The target was a DUF2524 family protein from Companilactobacillus.

Target sequence: MIVNEDVLAISRAVDQLSKVSEEIGRTTEQIENVEEEQYLATLQGIDDPTYQYQIDNLRCHRDDLDIDKSKARTDVYEKFEHYYS

Starting nanobody, numbered sequentially rather than by an antibody scheme: QVQLVESGGGLVQAGGSLRLSCAASGRTFSIFVMGWFRQAPGKEREIVGAIFWRTGSTYYADSVRGRVTISRDYAQNTVYLQMNSLKPEDTAVYYCAASTTPLSGKISAEEKYDYWGQGTQVTVSS

Predicted complex (target, then binder):
């Protein structure tokens, strides 16, 4: 069976979309974990601003991933359109 | 994999200033936090400060607060440590460190940093 380059391009685009989506999930879990640590520190009377700095940093990373996801979704769409043209 | 190379160390008189640089190469897109540490002879290595790579938020140890500034250059993947009003007790080997996983817990914990530079000597004469 001869492998179609257009089919391979679709497969790679779908894989990229999946990878970015998984990374968004991992980053969300990391944010939740740091938020829990921040809360526990507050219960112990610890006011450490670096917890919030870490949360903000992770949120910026996730915002970049959301942009990457949008681009990956568009790429999948364009690869399908090319295949059927 | 990230490689870190410090530069800018040397001999300076008390009251003087010095700017250290740390150039990062390799998979630099994975860096979340850059830290500066120092180790004086006979002492344990201690944090000087850190910068959160995406937001630019900074943290400074109390021992250097008000005398140092950490900044970054995104385009060159470089972090800087500007040290002013230097004292003989600032004499140490200064290390650049990077965390490529999001930090949880204390920013000052050495085990949170998975890549380290070779160190650069800073000597402050009285």
């Amino acid at each position: 069976m001869i492998v179609n380059e257009d089919v391979l391009a679709i497969s790679r685009a779908v894989d990229q979309l999946s990878k970015v989506s998984e990374e968004i999930g991992r980053t969300t879990e990391q944010i939740e974990n740091v938020e829990e640590e921040q809360y526990l520190a507050t219960l112990q009377g610890i006011d450490d601003p670096t917890y919030q700095y870490q949360i903000d940093n992770l949120r910026c990373h996730r915002d970049d991933l959301d942009i990457d996801k949008s681009k990956a979704r568009t790429d999948v769409y364009e690869k399908f359109e090319h295949y059927y043209s | 994999q990230v490689q870190l190379v410090e530069s800018g160390g040397g001999l300076v008189q008390a009251g003087g200033s010095l700017r250290l640089s740390c150039a990062a190469s390799g998979r630099t897109f994975s860096i979340f936090v850059m830290g500066w540490f120092r180790q004086a002879p006979g002492k344990e290595r201690e944090i000087v400060g850190a910068i959160f790579w995406r937001t630019g938020s900074t943290y400074y140890a109390d021992s250097v607060r008000g005398r140092v500034t950490i900044s970054r250059d995104y385009a060159q993947n470089t972090v800087y440590l500007q040290m002013n009003s230097l004292k003989p007790e600032d004499t140490a080997v200064y290390y650049c460190a990077a965390s490529t996983t999001p930090l949880s817990g204390k920013i000052s914990a050495e085990e949170k940093y998975d890549y380290w530079g070779q160190g650069t000597q800073v000597t402050v004469s009285s």

Nothing here was measured experimentally; all structures and binding effects are computational predictions.

## Variant 1: S104I

The CDR3 mutation S104I gave a better predicted binder and became the template. The starting nanobody could not be placed reliably on the target, whereas this variant could, with I104 resting against target Q30 and V34. A branched side chain may have helped settle the loop, although there were no earlier contacts to compare.

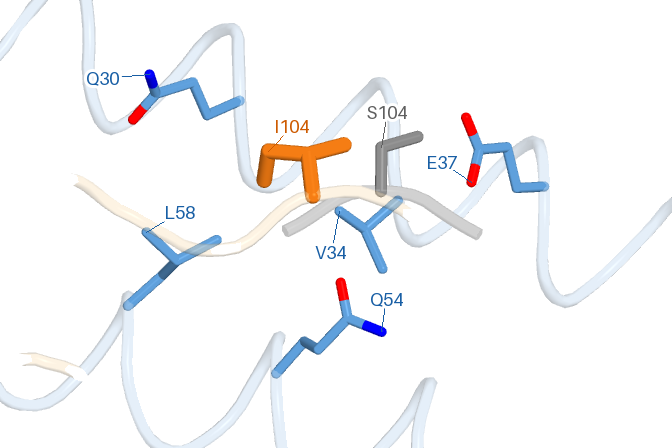
S104I near target Q30, V34 and E37, with the old side chain gray, the new one orange and target residues blue. Dashes in these pictures mark polar contacts in a single prediction; the text follows the consensus of the predictions, so the two can differ.

## Variant 2: T55V

With T55V in CDR2, predicted binding was about the same, and the template stayed. Threonine had packed against target D56, and the similarly shaped valine touched both D56 and N57. The threonine hydroxyl apparently contributed little.

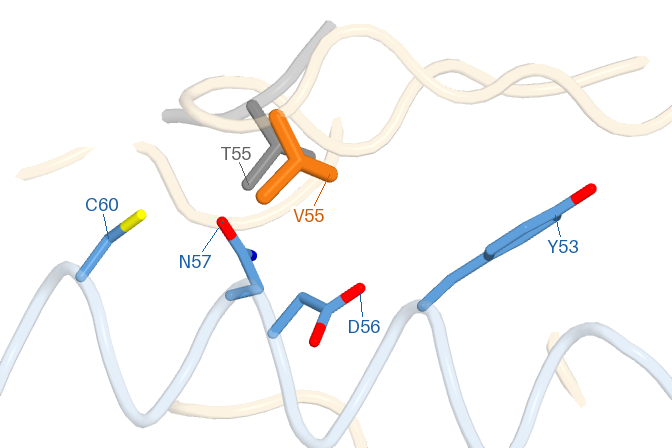
T55V near target Y53, D56, N57 and C60.

## Variant 3: F52H/R54Y

The CDR2 pair F52H/R54Y made a far poorer predicted binder and was discarded. In the template, F52 lay against target Y53, Q54 and N57. Binder R54 made a backbone hydrogen bond to target N57, touched C60 and formed a salt bridge with D64. The variant had no dependable placement, and this comparison could not divide the blame between the mutations.

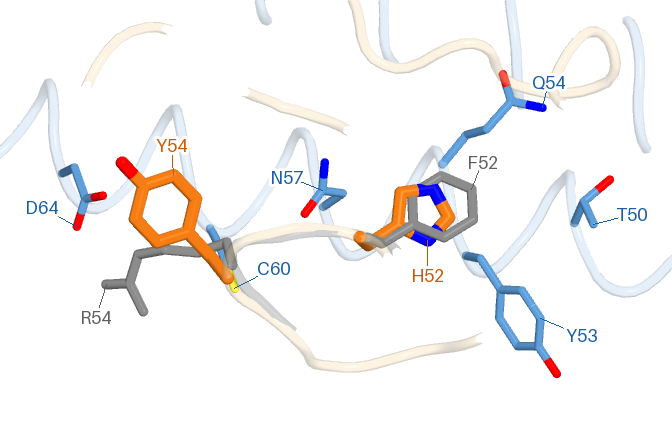
F52H/R54Y laid onto the template's pose, near target Y53, Q54, N57, C60 and D64.

## Variant 4: F52P/P102R

Combining F52P/P102R produced a far poorer predicted binder, leaving the template in place. Again no reliable complex emerged. Proline removed the binder's aromatic ring at 52 and may have distorted CDR2. Arginine put a long, charged chain where the compact P102 of CDR3 had met target Q30 and L58. Either change could have been responsible.

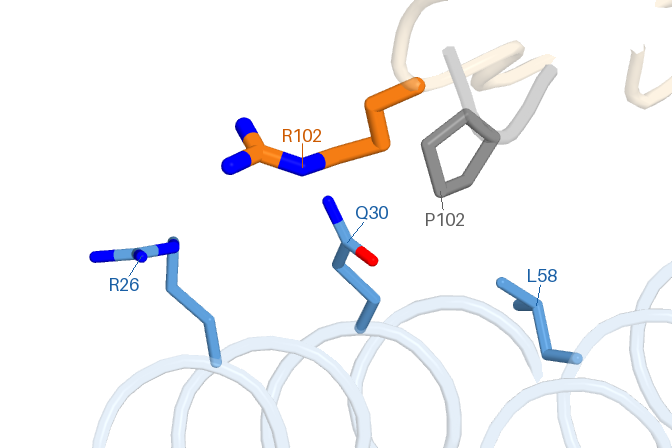
P102R laid onto the template's pose, near target R26, Q30 and L58.

## Variant 5: S57R

The CDR2 variant S57R was a poorer predicted binder and was not kept. Serine and arginine both leaned on target Y53, and binder I107 gained contact with target T50, so the contacts did not explain the decline. Possibly the long, charged chain was harder to accommodate.

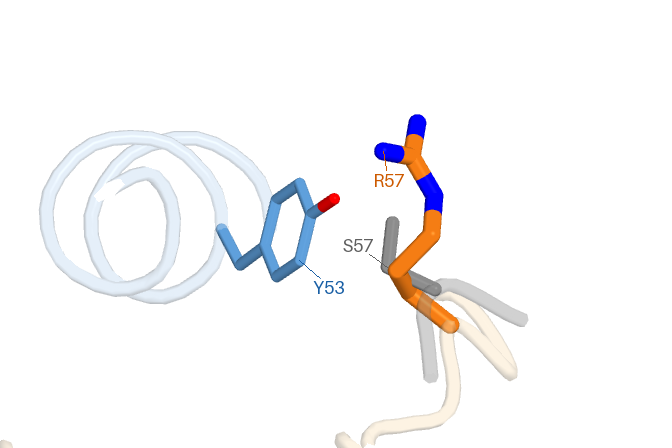
S57R beside target Y53.

## Variant 6: R54Y/T55A

R54Y/T55A yielded a better predicted binder, and both mutations entered the template. Binder Y54 gave up the salt bridge to target D64, kept the backbone hydrogen bond to N57 and the contact with C60, and added packing against N57 and H61 and a hydrogen bond to H61. Binder A55 still touched target D56 and now also met N57, through packing and a backbone hydrogen bond.

Elsewhere, binder W53 gained a backbone hydrogen bond to target N57, F32 reached target L58 and I104 reached target E37, while binder Y59 left target T50. A flat ring beside a small residue may have seated CDR2 more closely on the helix.

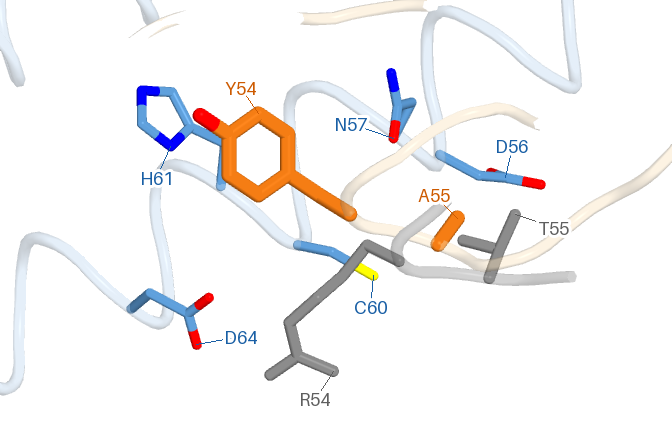
R54Y/T55A near target D56, N57, C60, H61 and D64.

## Variant 7: Y54R

The reversion Y54R was a far poorer predicted binder, so the template kept tyrosine. Arginine recovered the salt bridge to target D64 and still hydrogen-bonded to N57 and H61, but no longer packed against C60 or H61. Binder W53 lost its bond to target N57, and binder P102 lost target L58.

Because A55 stayed, this variant isolated binder position 54. The ring's packing was probably worth more than the charge pair, as often happens when a salt bridge must compete with water.

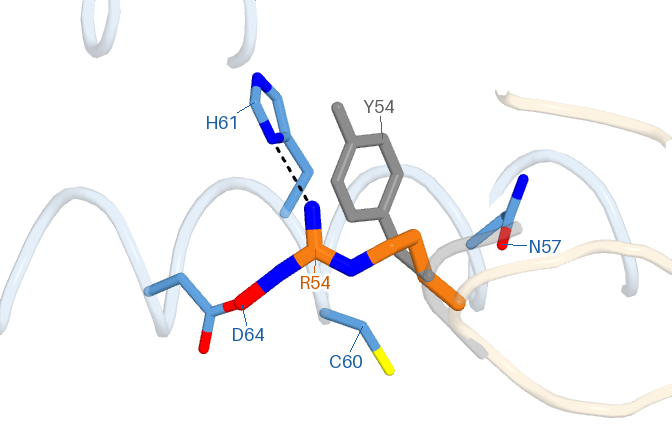
Y54R near target N57, C60, H61 and D64.

## Variant 8: Y54R/S57G

Y54R/S57G gave a poorer predicted binder and was set aside. Binder R54 again paired with target D64, this time losing H61 altogether, and G57 only grazed target Y53. Among other shifts, binder A55 reached target Y53, L103 replaced I104 against target V34, and W53 lost its bond to target N57. The decline was milder than with Y54R alone, perhaps because glycine let the loop adjust.

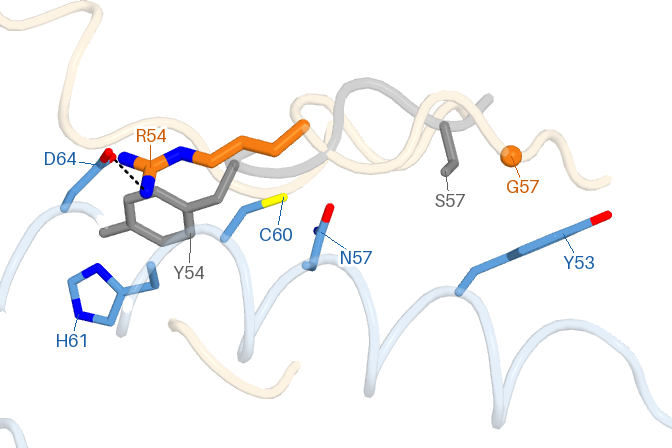
Y54R/S57G near target Y53, N57, C60, H61 and D64.

## Variant 9: F32S/T58F

With F32S/T58F, the nanobody was a far poorer predicted binder, and neither mutation was kept. In CDR1, F32 had made a backbone hydrogen bond to target N57 and covered L58 and H61; serine merely brushed N57. Binder residue 58 hardly reached target Y53 in either form, while A55 lost target D56 and S57 lost target Y53. Removing the ring at 32 seemed the likelier cause, but was not tested alone here.

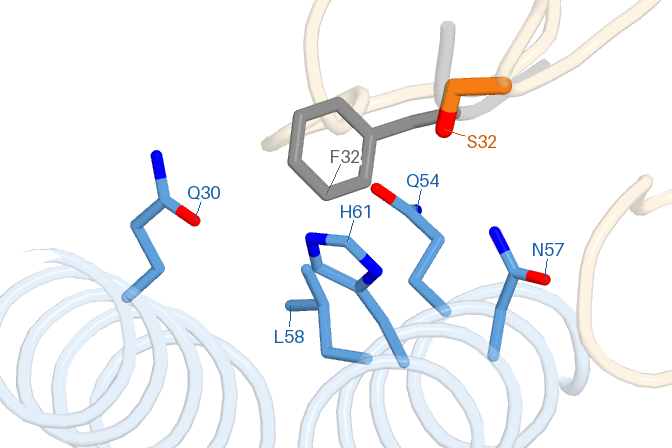
F32S near target N57, L58 and H61.

## Variant 10: F32H

F32H alone made a poorer predicted binder, so the template retained phenylalanine. Histidine preserved the backbone hydrogen bond to target N57 but not the packing against L58 and H61. Binder W53 also lost its bond to target N57, and I104 left target V34. A smaller, more polar ring was probably a weaker match for the nonpolar leucine.

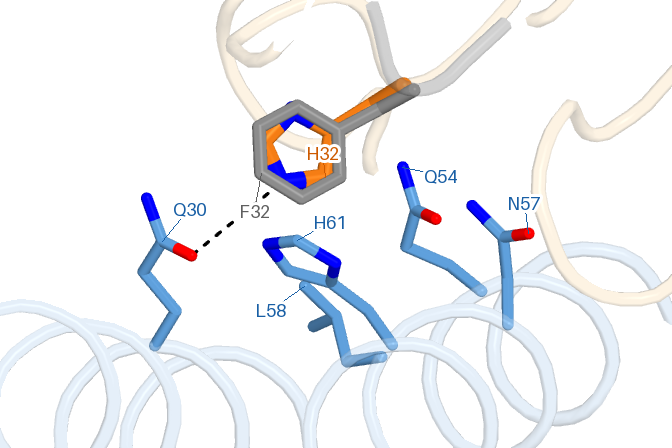
F32H near target N57, L58 and H61.

## Variant 11: I104T

I104T produced a better predicted binder and became the template. Isoleucine had packed against target V34 and E37, whereas threonine only skimmed E37 and Y51. Binder Y54 also lost its hydrogen bond to target H61, so the contacts did not account for the gain. Threonine and isoleucine both branch next to the backbone, unlike the original serine, and the loop may have preferred that shape with less bulk.

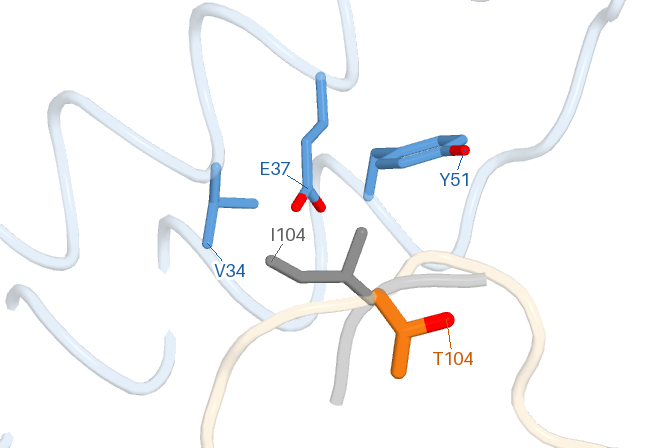
I104T near target V34, E37 and Y51.

## Variant 12: F52M/Y59W

The pair F52M/Y59W was a poorer predicted binder and was dropped. Binder M52 held target Y53, Q54 and N57 but lost T50. Binder W59 pressed against target T50 and Y53, where tyrosine had scarcely reached T50. Binder G105 gained a backbone hydrogen bond to target E37, while S57 lost target Y53 and P102 lost target Q54. Flexible methionine may have fitted less well than a rigid ring, or tryptophan may have crowded its neighbours.

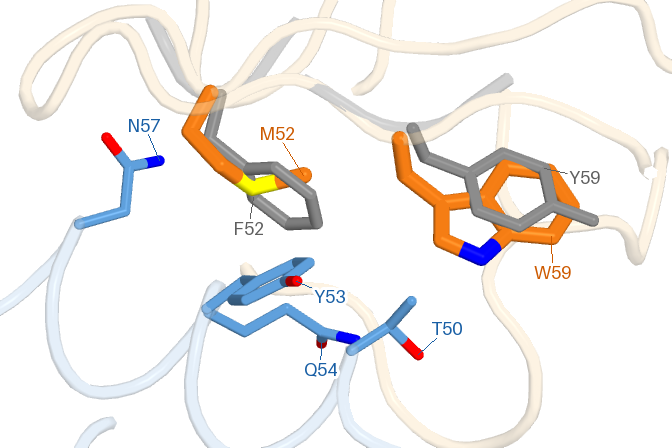
F52M/Y59W near target T50, Y53, Q54 and N57.

## Variant 13: S57N/K106G

S57N/K106G gave a comparable predicted binder, and the template was unchanged. Binder N57 lay against target Y53 as serine had, and CDR3 residue 106 had no consistent target contact as lysine or glycine.

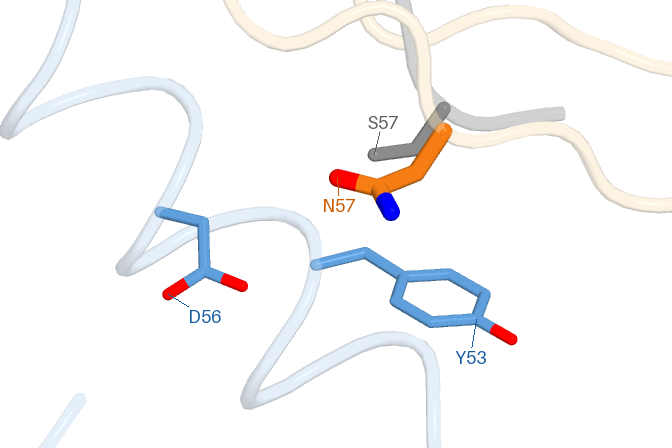
S57N near target Y53 and D56.

## Variant 14: S57N

On its own, S57N left predicted binding about level and was not adopted. Contact with target Y53 persisted, suggesting that a modest polar side chain was enough. The result also argued against two opposing effects having cancelled in the preceding pair.

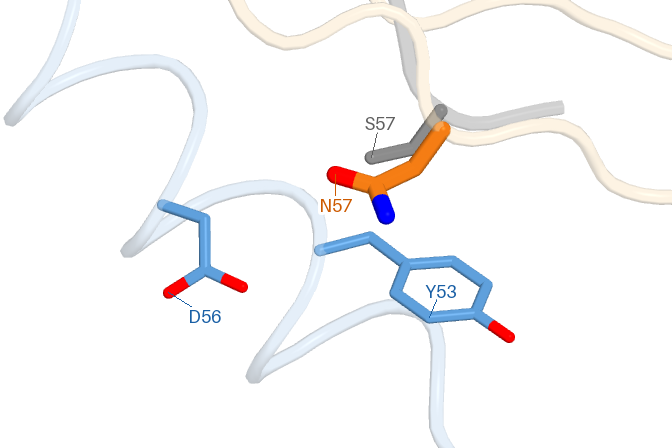
S57N alone, beside target Y53 and D56.

## Variant 15: F29S

The CDR1 mutation F29S made neither a better nor a poorer predicted binder, so the template stood. Neither side chain engaged the target steadily, which probably explains why this ring was more dispensable than that of nearby binder F32.

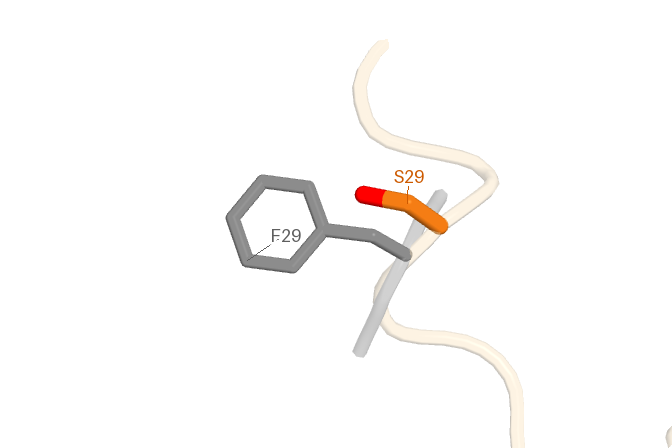
F29S, with no target residue close enough to draw.

## Variant 16: F29S/A109D

F29S/A109D was a similar predicted binder to the template and was not carried forward. Binder positions 29 and 109 lacked persistent target contacts before and after, so the new negative charge in CDR3 apparently had little to act on.

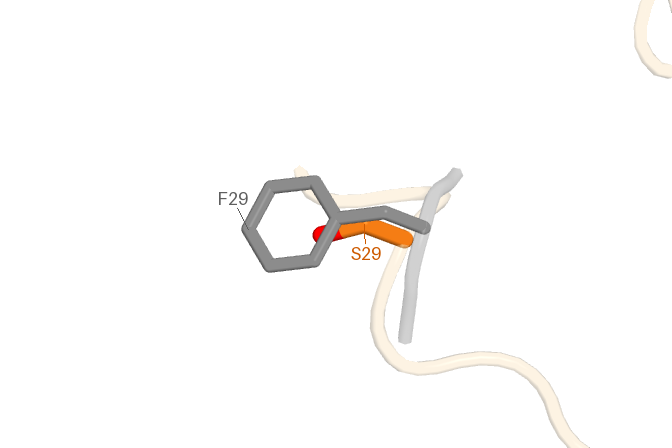
F29S in the paired variant, with no target residue near enough to show.

## The resulting design

The best design carried R54Y/T55A/S104T relative to the starting nanobody. It was a far better predicted binder than the start, with an interface modelled at moderate confidence.

Final sequence: QVQLVESGGGLVQAGGSLRLSCAASGRTFSIFVMGWFRQAPGKEREIVGAIFWYAGSTYYADSVRGRVTISRDYAQNTVYLQMNSLKPEDTAVYYCAASTTPLTGKISAEEKYDYWGQGTQVTVSS

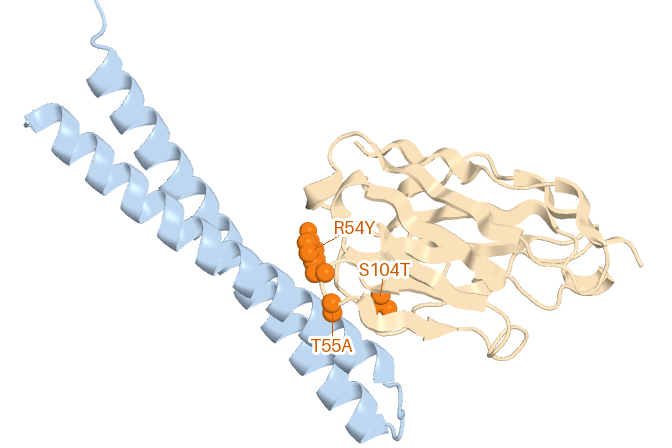
The whole final complex, with the target pale blue, the binder pale orange and side chains that differ from the start as orange spheres.

## What the target wants

The predictions favored aromatic packing along the target helix from T50 to H61, centred on target N57, which formed backbone hydrogen bonds with binder F32, Y54 and A55. The preferred binder side chains were phenylalanine at 32 against target L58 and H61, phenylalanine at 52 against target T50, Y53, Q54 and N57, and tyrosine at 54 against target N57, C60 and H61. Binder P102 added compact nonpolar contact with target Q30, Q54 and L58, and binder I107 covered target T50. Positions 52 and 102 were changed only in paired mutations, and 107 never, so their requirements remained less certain.

Around this core, the predictions favored modest binder side chains: alanine at 55 alongside Y54, serine or asparagine at 57, and threonine at 104. They argued against polar replacements for binder F32 and against arginine at 54 or 57, even when R54 formed a salt bridge. The changes tried at binder positions 29, 106 and 109 made little predicted difference.